Redesigning a nanobody against anti-sigma F factor antagonist

The target is anti-sigma F factor antagonist from Eubacteriales: MDISFDVIGKNMIITMEKELDHHNAEIVRNAADKYIYTNKITNIIFDFKKTIFMDSSGIGVILGRYKMVSTLGGKISVVNVRPEVERILLLSGLYKLIKKYESLEEALENENV

The starting nanobody, numbered sequentially along its chain: QVQLQESGGGLVQAGGSLRLSCAASGTTLRGSLVGWYRQAPGKEREFVATIFGADITLYADSVKGRFTISRDNAKNTVYLQMNSLKPEDTAVYYCAVLPGNSSSFSGGNEYWGQGTQVTVSS

Predicted structure:
Amino acid sequence: MDISFDVIGKNMIITMEKELDHHNAEIVRNAADKYIYTNKITNIIFDFKKTIFMDSSGIGVILGRYKMVSTLGGKISVVNVRPEVERILLLSGLYKLIKKYESLEEALENENV
Amino acid sequence: QVQLQESGGGLVQAGGSLRLSCAASGTTLRGSLVGWYRQAPGKEREFVATIFGADITLYADSVKGRFTISRDNAKNTVYLQMNSLKPEDTAVYYCAVLPGNSSSFSGGNEYWGQGTQVTVSS
């Protein structure tokens, strides 16, 4: 199972499962939006340590969350990105908009202000 | 089985325009991520533009405002309209597709065209 959500300061950490695709994209979108509203989150950190696959639906989830948090002055970050997901993030051009960190600790140090 | 054919490259004067096409067979471009990338001699291949989802687009800063990516789902073709061309746009331009949701999809299964040369003279 399962995608998990944690909150540290203004950061929501989304720990993804094996895939981010059309099957679970709506779940991620709806849950993330609910958490942002409820917890006044401004930054999202996607933890891809378990993730080995992403398709265009997953890219759309990330971009949608980027647009949302940007209106709040926040940022999207990704951590623990495996080569399979890295390739997709590079191909999509998403690194123009989001930041990669080597670890969750690094991301929290840079985004928790 | 997935095949991409780029066309529309050529020699053009600075300030001119070209329209690149990427026609696909063996996959549907609707629902896929489709991108344009370019590689100049002695440099790494770089991102130019992508289109995905419900016509969501992203552009490299160096081309934003000058290039437009679009998709014709009926023709299963993606275009790159390139205006106000500069000598630094000279490169081989490649299209690539990352197919949409499929249980048979495995990592590393993006498909590339063979490229089309764009040369912008000063």
């Amino acid at each position: 199972m399962d995608i998990s959500f944690d909150v540290i300061g203004k950061n929501m950490i989304i720990t993804m499962e094996k895939e981010l695709d059309h099957h679970n994209a709506e779940i991620v979108r709806n849950a993330a939006d609910k958490y942002i509203y409820t917890n006044k989150i401004t930054n999202i950190i996607f933890d891809f340590k378990k993730t080995i696959f992403m398709d265009s639906s997953g890219i759309g989830v990330i971009l949608g969350r980027y647009k949302m948090v940007s209106t709040l002055g926040g940022k999207i970050s990704v951590v623990n990105v495996r080569p399979e997901v890295e390739r997709i993030l590079l191909l999509s051009g998403l690194y123009k908009l989001i930041k990669k960190y080597e670890s969750l600790e690094e991301a929290l140090e840079n985004e928790n202000v | 089985q997935v095949q991409l054919q780029e066309s529309g490259g050529g020699l053009v004067q600075a300030g001119g325009s070209l329209r690149l096409s990427c026609a696909a067979s063996g996959t549907t471009l609707r629902g896929s991520l489709v991108g344009w990338y370019r590689q100049a001699p002695g440099k790494e291949r770089e991102f130019v533009a992508t289109i995905f989802g419900a016509d969501i687009t992203l552009y490299a800063d160096s081309v934003k405002g000058r290039f437009t990516i679009s998709r014709d789902n009926a023709k299963n073709t993606v275009y790159l309209q390139m205006n106000s061309l500069k000598p630094e746009d000279t490169a081989v331009y490649y299209c690539a597709v990352l197919p949409g949701n499929s249980s048979s999809f495995s990592g590393g299964n993006e498909y590339w065209g063979q490229g089309t040369q764009v040369t912008v003279s000063s």

All structures and binding effects here are computed, and none has been tested by experiment.

1. Problem: The starting design is the first baseline. Its CDR1 Leu33 rests against target Ile59 and Ser92, while CDR3 Gly107 has no stable contact. What do L33R and G107L do? Solution: Predicted affinity decreases sharply, and no reliable pose emerges. Burying a charge beside Ile59 may be costly, though either change could be responsible.

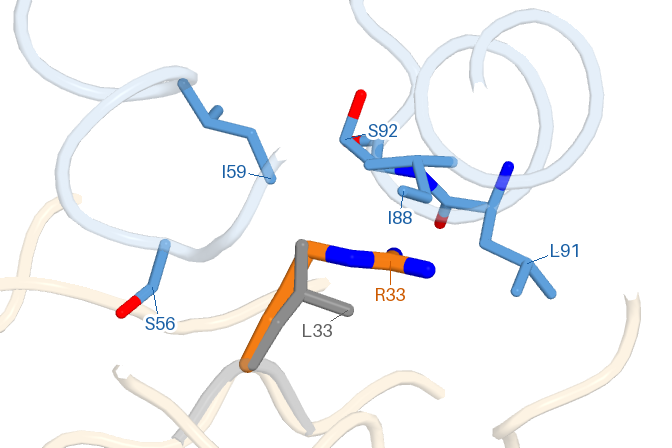
L33R on the baseline pose near target Ile59 and Ser92, with the old side chain gray, the new one orange and target residues blue. In every panel, a dashed line is a polar contact in that particular model; only those that persist from model to model count as bonds in the text.

2. Problem: CDR2 Leu58 grazes target Leu63, Ser92, Gly93, Leu94 and Leu97, and CDR3 Asn109 grazes target Arg87. How do L58Y and N109Y fare? Solution: The variant badly underperforms in silico, with no dependable placement. The mostly nonpolar patch at Leu94 may lack room for a ring.

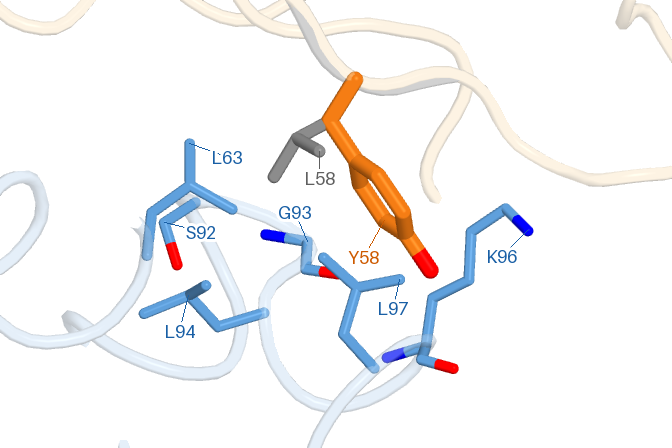
L58Y on the baseline pose near target Leu63, Leu94 and Leu97.

3. Problem: CDR2 Thr50 lies against target Ser92 and hydrogen-bonds to its backbone. What if T50H accompanies L58Y? Solution: The pair is predicted to weaken binding greatly, again without a trustworthy pose. Tyr58 is a repeat suspect, but histidine may also be too large to preserve threonine's close hydrogen bond.

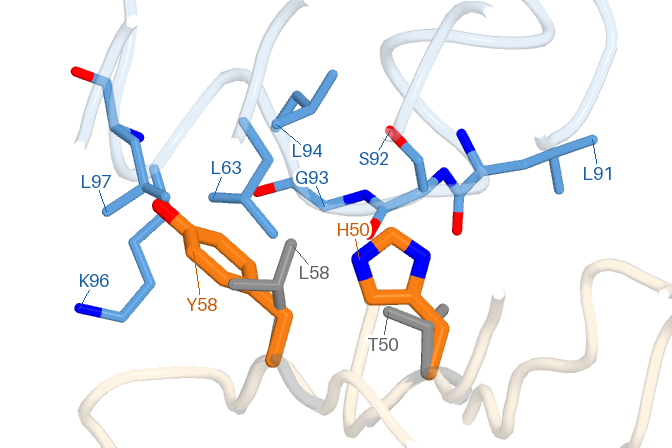
T50H and L58Y on the baseline pose near target Ser92 and Leu94.

4. Problem: In CDR3, Asn101 brushes target His22 and Gly107 has no steady partner. Do N101D and G107A matter? Solution: Predicted affinity is essentially unchanged. Both new residues only skim target Phe53, probably too lightly to contribute.

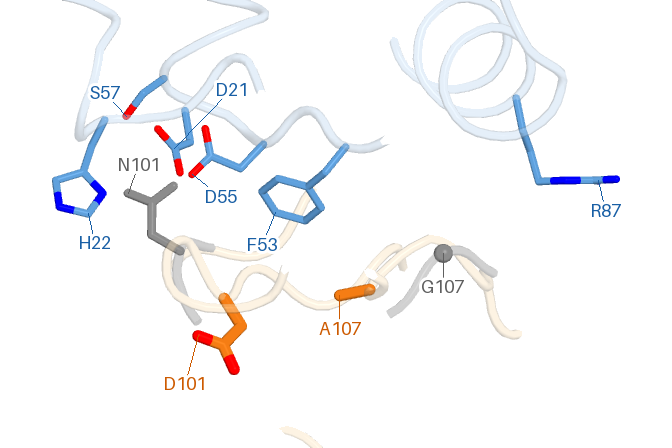
N101D and G107A near target His22, Phe53 and Asp55.

5. Problem: What happens when T50K replaces the threonine bonded to target Ser92 and G107W enlarges the unengaged glycine? Solution: Binding is predicted to be severely impaired, and the pose is uncertain. Lysine may disrupt the close fit at Ser92, or tryptophan may crowd CDR3.

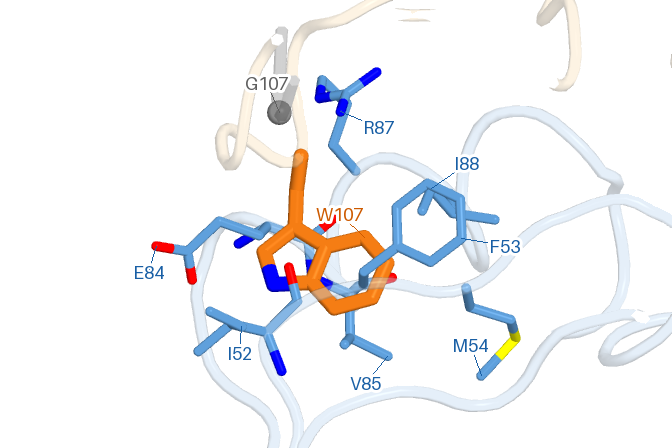
G107W on the baseline pose near target Phe53, Arg87 and Ile88.

6. Problem: CDR1 Gly31 makes a backbone hydrogen bond to target Ser56, and Leu33 meets target Ile59 and Ser92. What follows from G31N and L33F? Solution: The variant underperforms in silico. Asn31 loses the bond. Phe33 keeps leucine's partners, but binder Phe52 moves from target Ile59 to Gly60, so the extra ring may displace its neighbor.

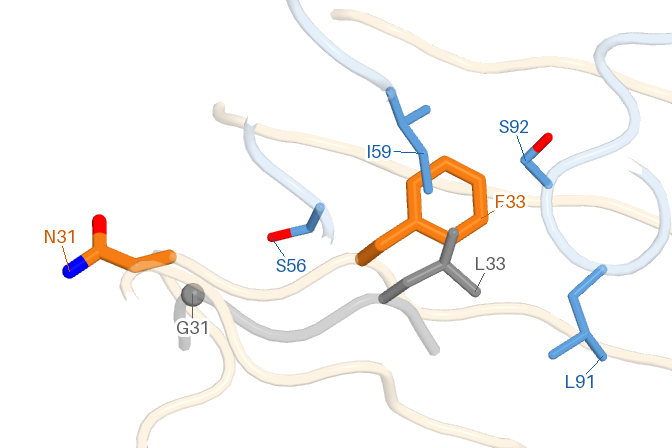
L33F and G31N near target Ser56, Ile59 and Ser92.

7. Problem: Gly31 bonds to target Ser56, while CDR2 Tyr59 lightly meets target Lys96. What is the effect of G31H and Y59K? Solution: Predicted affinity holds about level. Neither new residue makes stable contact, and the pose shifts. Binder Asp61 loses its salt bridge to target Lys96, perhaps offset by binder Phe47 reaching that lysine and binder Leu58 reaching target Leu63.

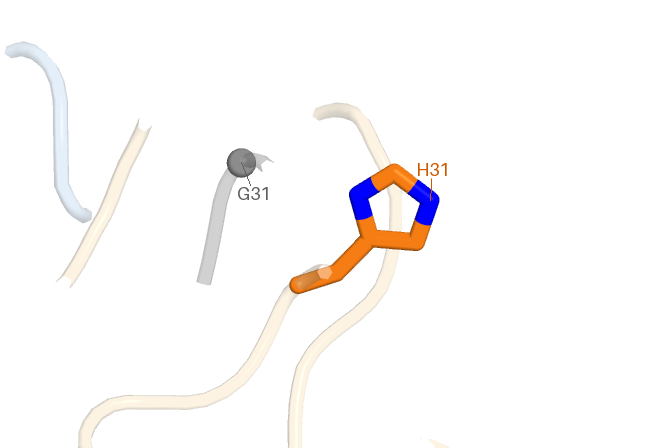
G31H, with no target residue close enough to draw.

8. Problem: Leu58 sits loosely by target Leu94, and Asn101 by target His22. How do L58V and N101Y compare? Solution: The variant matches the baseline in silico. Val58 settles against target Gly93, Lys96 and Leu97, while Tyr101 remains peripheral. Binder Phe105 loses target Phe53, which may cancel any gain.

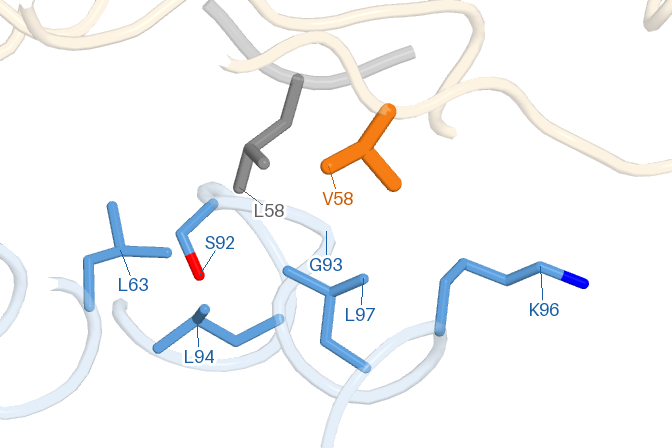
L58V near target Gly93, Lys96 and Leu97.

9. Problem: CDR3 Glu110 contacts target Leu91 and forms a salt bridge with target Arg87. What does E110D do alongside L58I, at the loosely seated leucine? Solution: Predicted affinity increases, and the pair becomes the baseline. Asp110 keeps the bridge, and Ile58 fits against target Gly93, Leu94, Lys96 and Leu97. Isoleucine branches near the backbone like valine, and its extra carbon may fill this patch better.

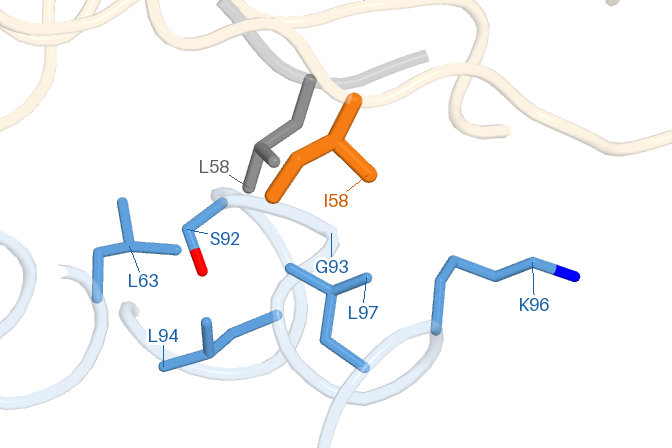
L58I near target Gly93, Leu94, Lys96 and Leu97.

10. Problem: CDR2 Phe52 now lies against target Ser56 and Gly60, and Asp110 pairs with target Arg87. What comes of F52Y and D110P? Solution: The variant outperforms in silico and is carried forward. Tyr52 adds target Leu63, Pro110 meets target Leu91, and binder Asn109 hydrogen-bonds to Arg87. Added nonpolar contact and this bond may outweigh the lost salt bridge.

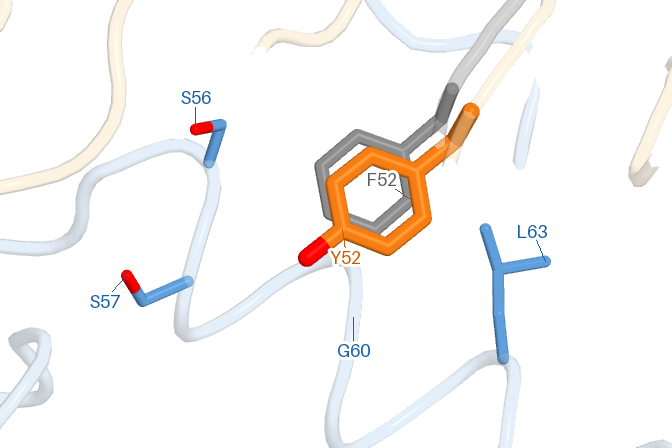
F52Y near target Ser56, Gly60 and Leu63.

11. Problem: CDR3 Gly100 and Asn101 make backbone hydrogen bonds to target Ser56 and Asp55, respectively, and Asn101 also contacts target His22. How do G100Q and N101S fare? Solution: Predicted binding is about the same. Gln100 keeps its bond, reaches His22 and bonds to target Ser57, but Ser101 loses its hold and binder Leu98 its bond to Ser56. The exchange seems even.

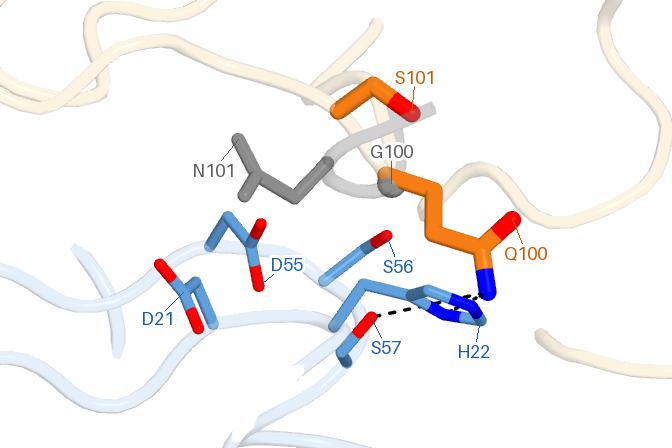
G100Q and N101S near target His22, Asp55, Ser56 and Ser57.

12. Problem: In CDR2, Tyr52 covers target Ser56, Gly60 and Leu63, Ile56 meets Leu63, and Ile58 occupies the Leu94 patch. What do Y52D, I56T and I58L do together? Solution: Predicted affinity decreases steeply. Asp52 scarcely reaches Leu63, Thr56 retains it, and Leu58 keeps only target Leu97. The likely cost is lost packing and a charge facing a nonpolar helix surface.

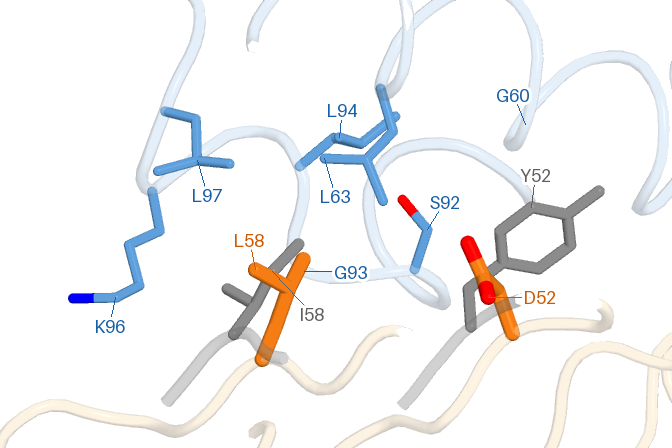
I58L and Y52D near target Gly60, Leu63 and Leu97.

13. Problem: Gly100 bonds to target Ser56, and Gly107 now skims target Phe53. What about G100Q with G107S? Solution: The variant ties with the baseline in silico. Gln100 keeps the bond and adds target His22, perhaps balancing the Ser56 bond that binder Leu98 again loses. Ser107 stays marginal.

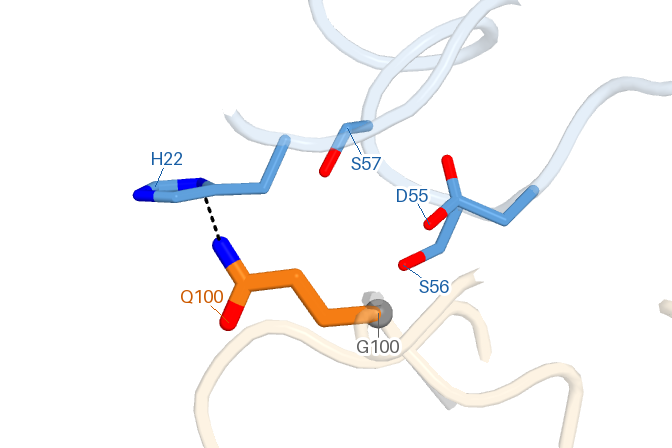
G100Q near target His22, Ser56 and Ser57.

14. Problem: Gly31 now only brushes target Ser56, and CDR3 Gly108 grazes target Phe53, Arg87 and Ile88. Do G31Q and G108S make a difference? Solution: Predicted affinity hardly moves. Gln31 remains peripheral, and Ser108 gains Phe53 while binder Asn109 loses its bond to Arg87, apparently a fair trade.

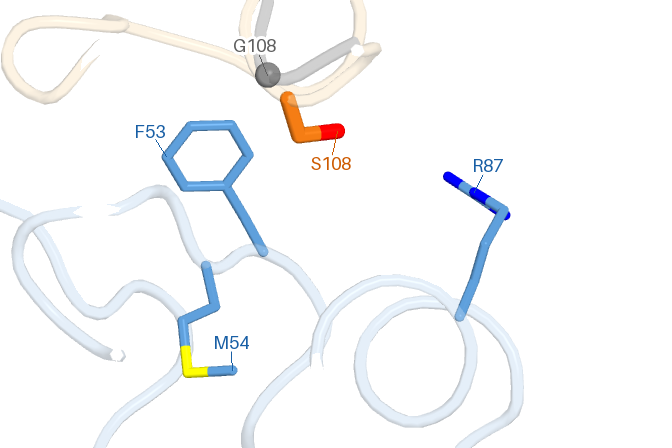
G108S near target Phe53, Met54 and Arg87.

15. Problem: CDR3 Leu98 contacts target Ile88 and Ser56, with a backbone bond to the serine, while Tyr52 spans target Ser56, Gly60 and Leu63. What results from Y52L and L98Q? Solution: They are predicted to impair binding. Leu52 contacts Ser56 and target Ile59. Gln98 keeps Ile88 and bonds to target Arg87, but binder residues 98 and 99 lose their backbone bonds to Ser56, and the Asp61 bridge to target Lys96 breaks. A polar side chain may suit Ile88 poorly and unsettle the loop.

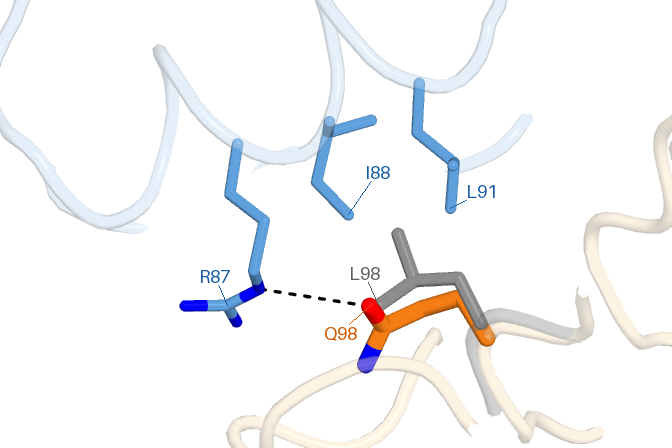
L98Q near target Arg87, Ile88 and Leu91, with the old binder laid onto the new pose.

16. Problem: Tyr52 and Ile56 share target Leu63, and Gly100 bonds to target Ser56. How do Y52V, I56L and G100Q fare? Solution: The trio is predicted to strengthen binding and becomes the baseline. Val52 keeps Ser56 and target Gly60, Leu56 extends across target Gly60, Leu63 and Lys67, and Gln100 adds a bond to target Ser57. Since both earlier Gln100 variants were neutral, the gain probably comes from CDR2, where valine may leave room for leucine.

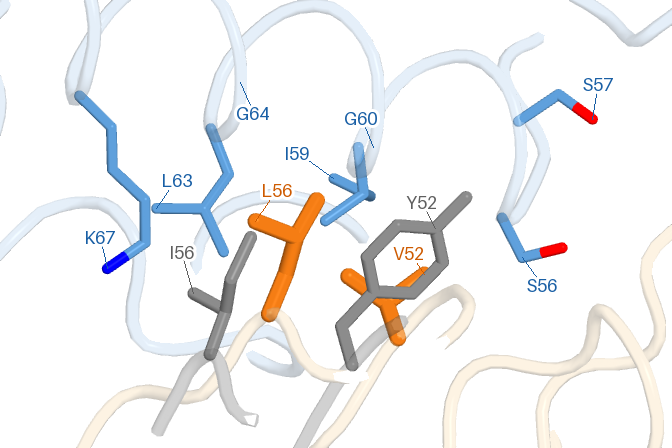
Y52V and I56L near target Gly60, Leu63 and Lys67.

17. Problem: In CDR3, Asn101 now merely grazes target Asp55, and Ser106 has no steady partner. What do N101S and S106R do? Solution: Predicted affinity increases, and both changes are kept. Ser101 hydrogen-bonds to Asp55 through backbone and side chain. Arg106 forms a salt bridge with target Glu19 and leans on target Phe53. Both plausibly help by complementing this acidic edge.

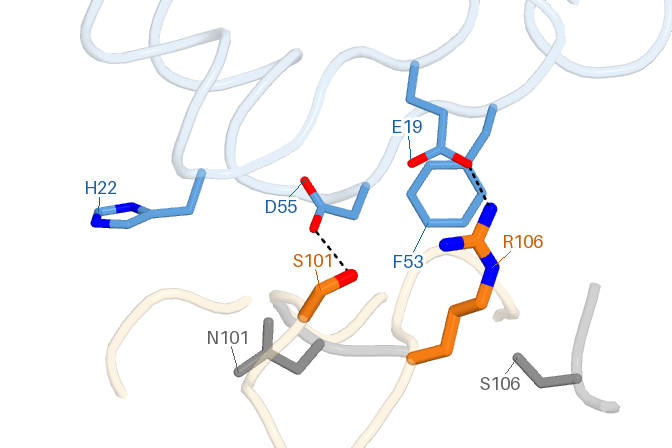
N101S and S106R near target Glu19, Phe53 and Asp55.

18. Problem: Leu33 contacts target Ile59 and Ser92, and Leu56 lies along target Leu63, Gly64 and Lys67. What happens with L33I and L56I? Solution: The variant underperforms by a wide margin in silico. Ile33 trades Ile59 for target Leu91, Ile56 only skims target Gly60, and binder Val52 and Ile58 also lose contacts. These isomers are equally hydrophobic, so shape is the likely cause.

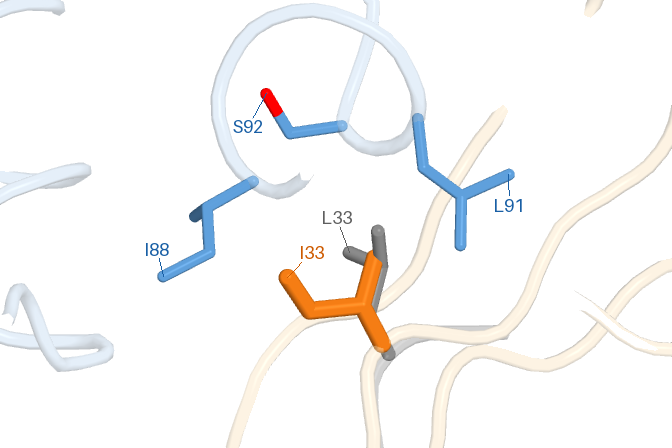
L33I near target Ile88, Leu91 and Ser92, with the old binder laid onto the new pose.

The best design is variant 17, which carries F52V, I56L, L58I, G100Q, N101S, S106R and E110P and far outperforms the start in silico: QVQLQESGGGLVQAGGSLRLSCAASGTTLRGSLVGWYRQAPGKEREFVATIVGADLTIYADSVKGRFTISRDNAKNTVYLQMNSLKPEDTAVYYCAVLPQSSSSFRGGNPYWGQGTQVTVSS

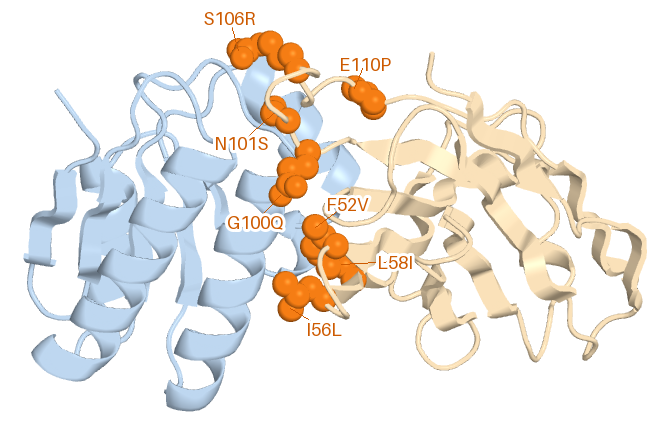
The final complex, with the target pale blue, the binder pale orange and the changed side chains as orange spheres.

The predictions favor closely fitted aliphatic side chains on the target's helices: binder Leu33 at Ile59, Val52 at Gly60, Leu56 along Leu63 to Lys67, Ile58 at Leu94 and Leu97, and Leu98 at Ile88. Binder Tyr37 and Thr50 hydrogen-bond to the backbone of target Leu91 and Ser92, with binder Phe47, Pro110 and Trp112 packed around them. At the polar edges, the models favor hydrogen bonds from binder Gln100 and Ser101 to target Asp55, Ser56 and Ser57, and salt bridges from binder Arg106 to target Glu19 and binder Asp61 to target Lys96.

The predictions disfavor replacing binder Leu33 or Thr50, a charge at 52, tyrosine at 58, glutamine at 98 and bulk at 107. Each was tried only alongside other changes, so these cautions are inferences.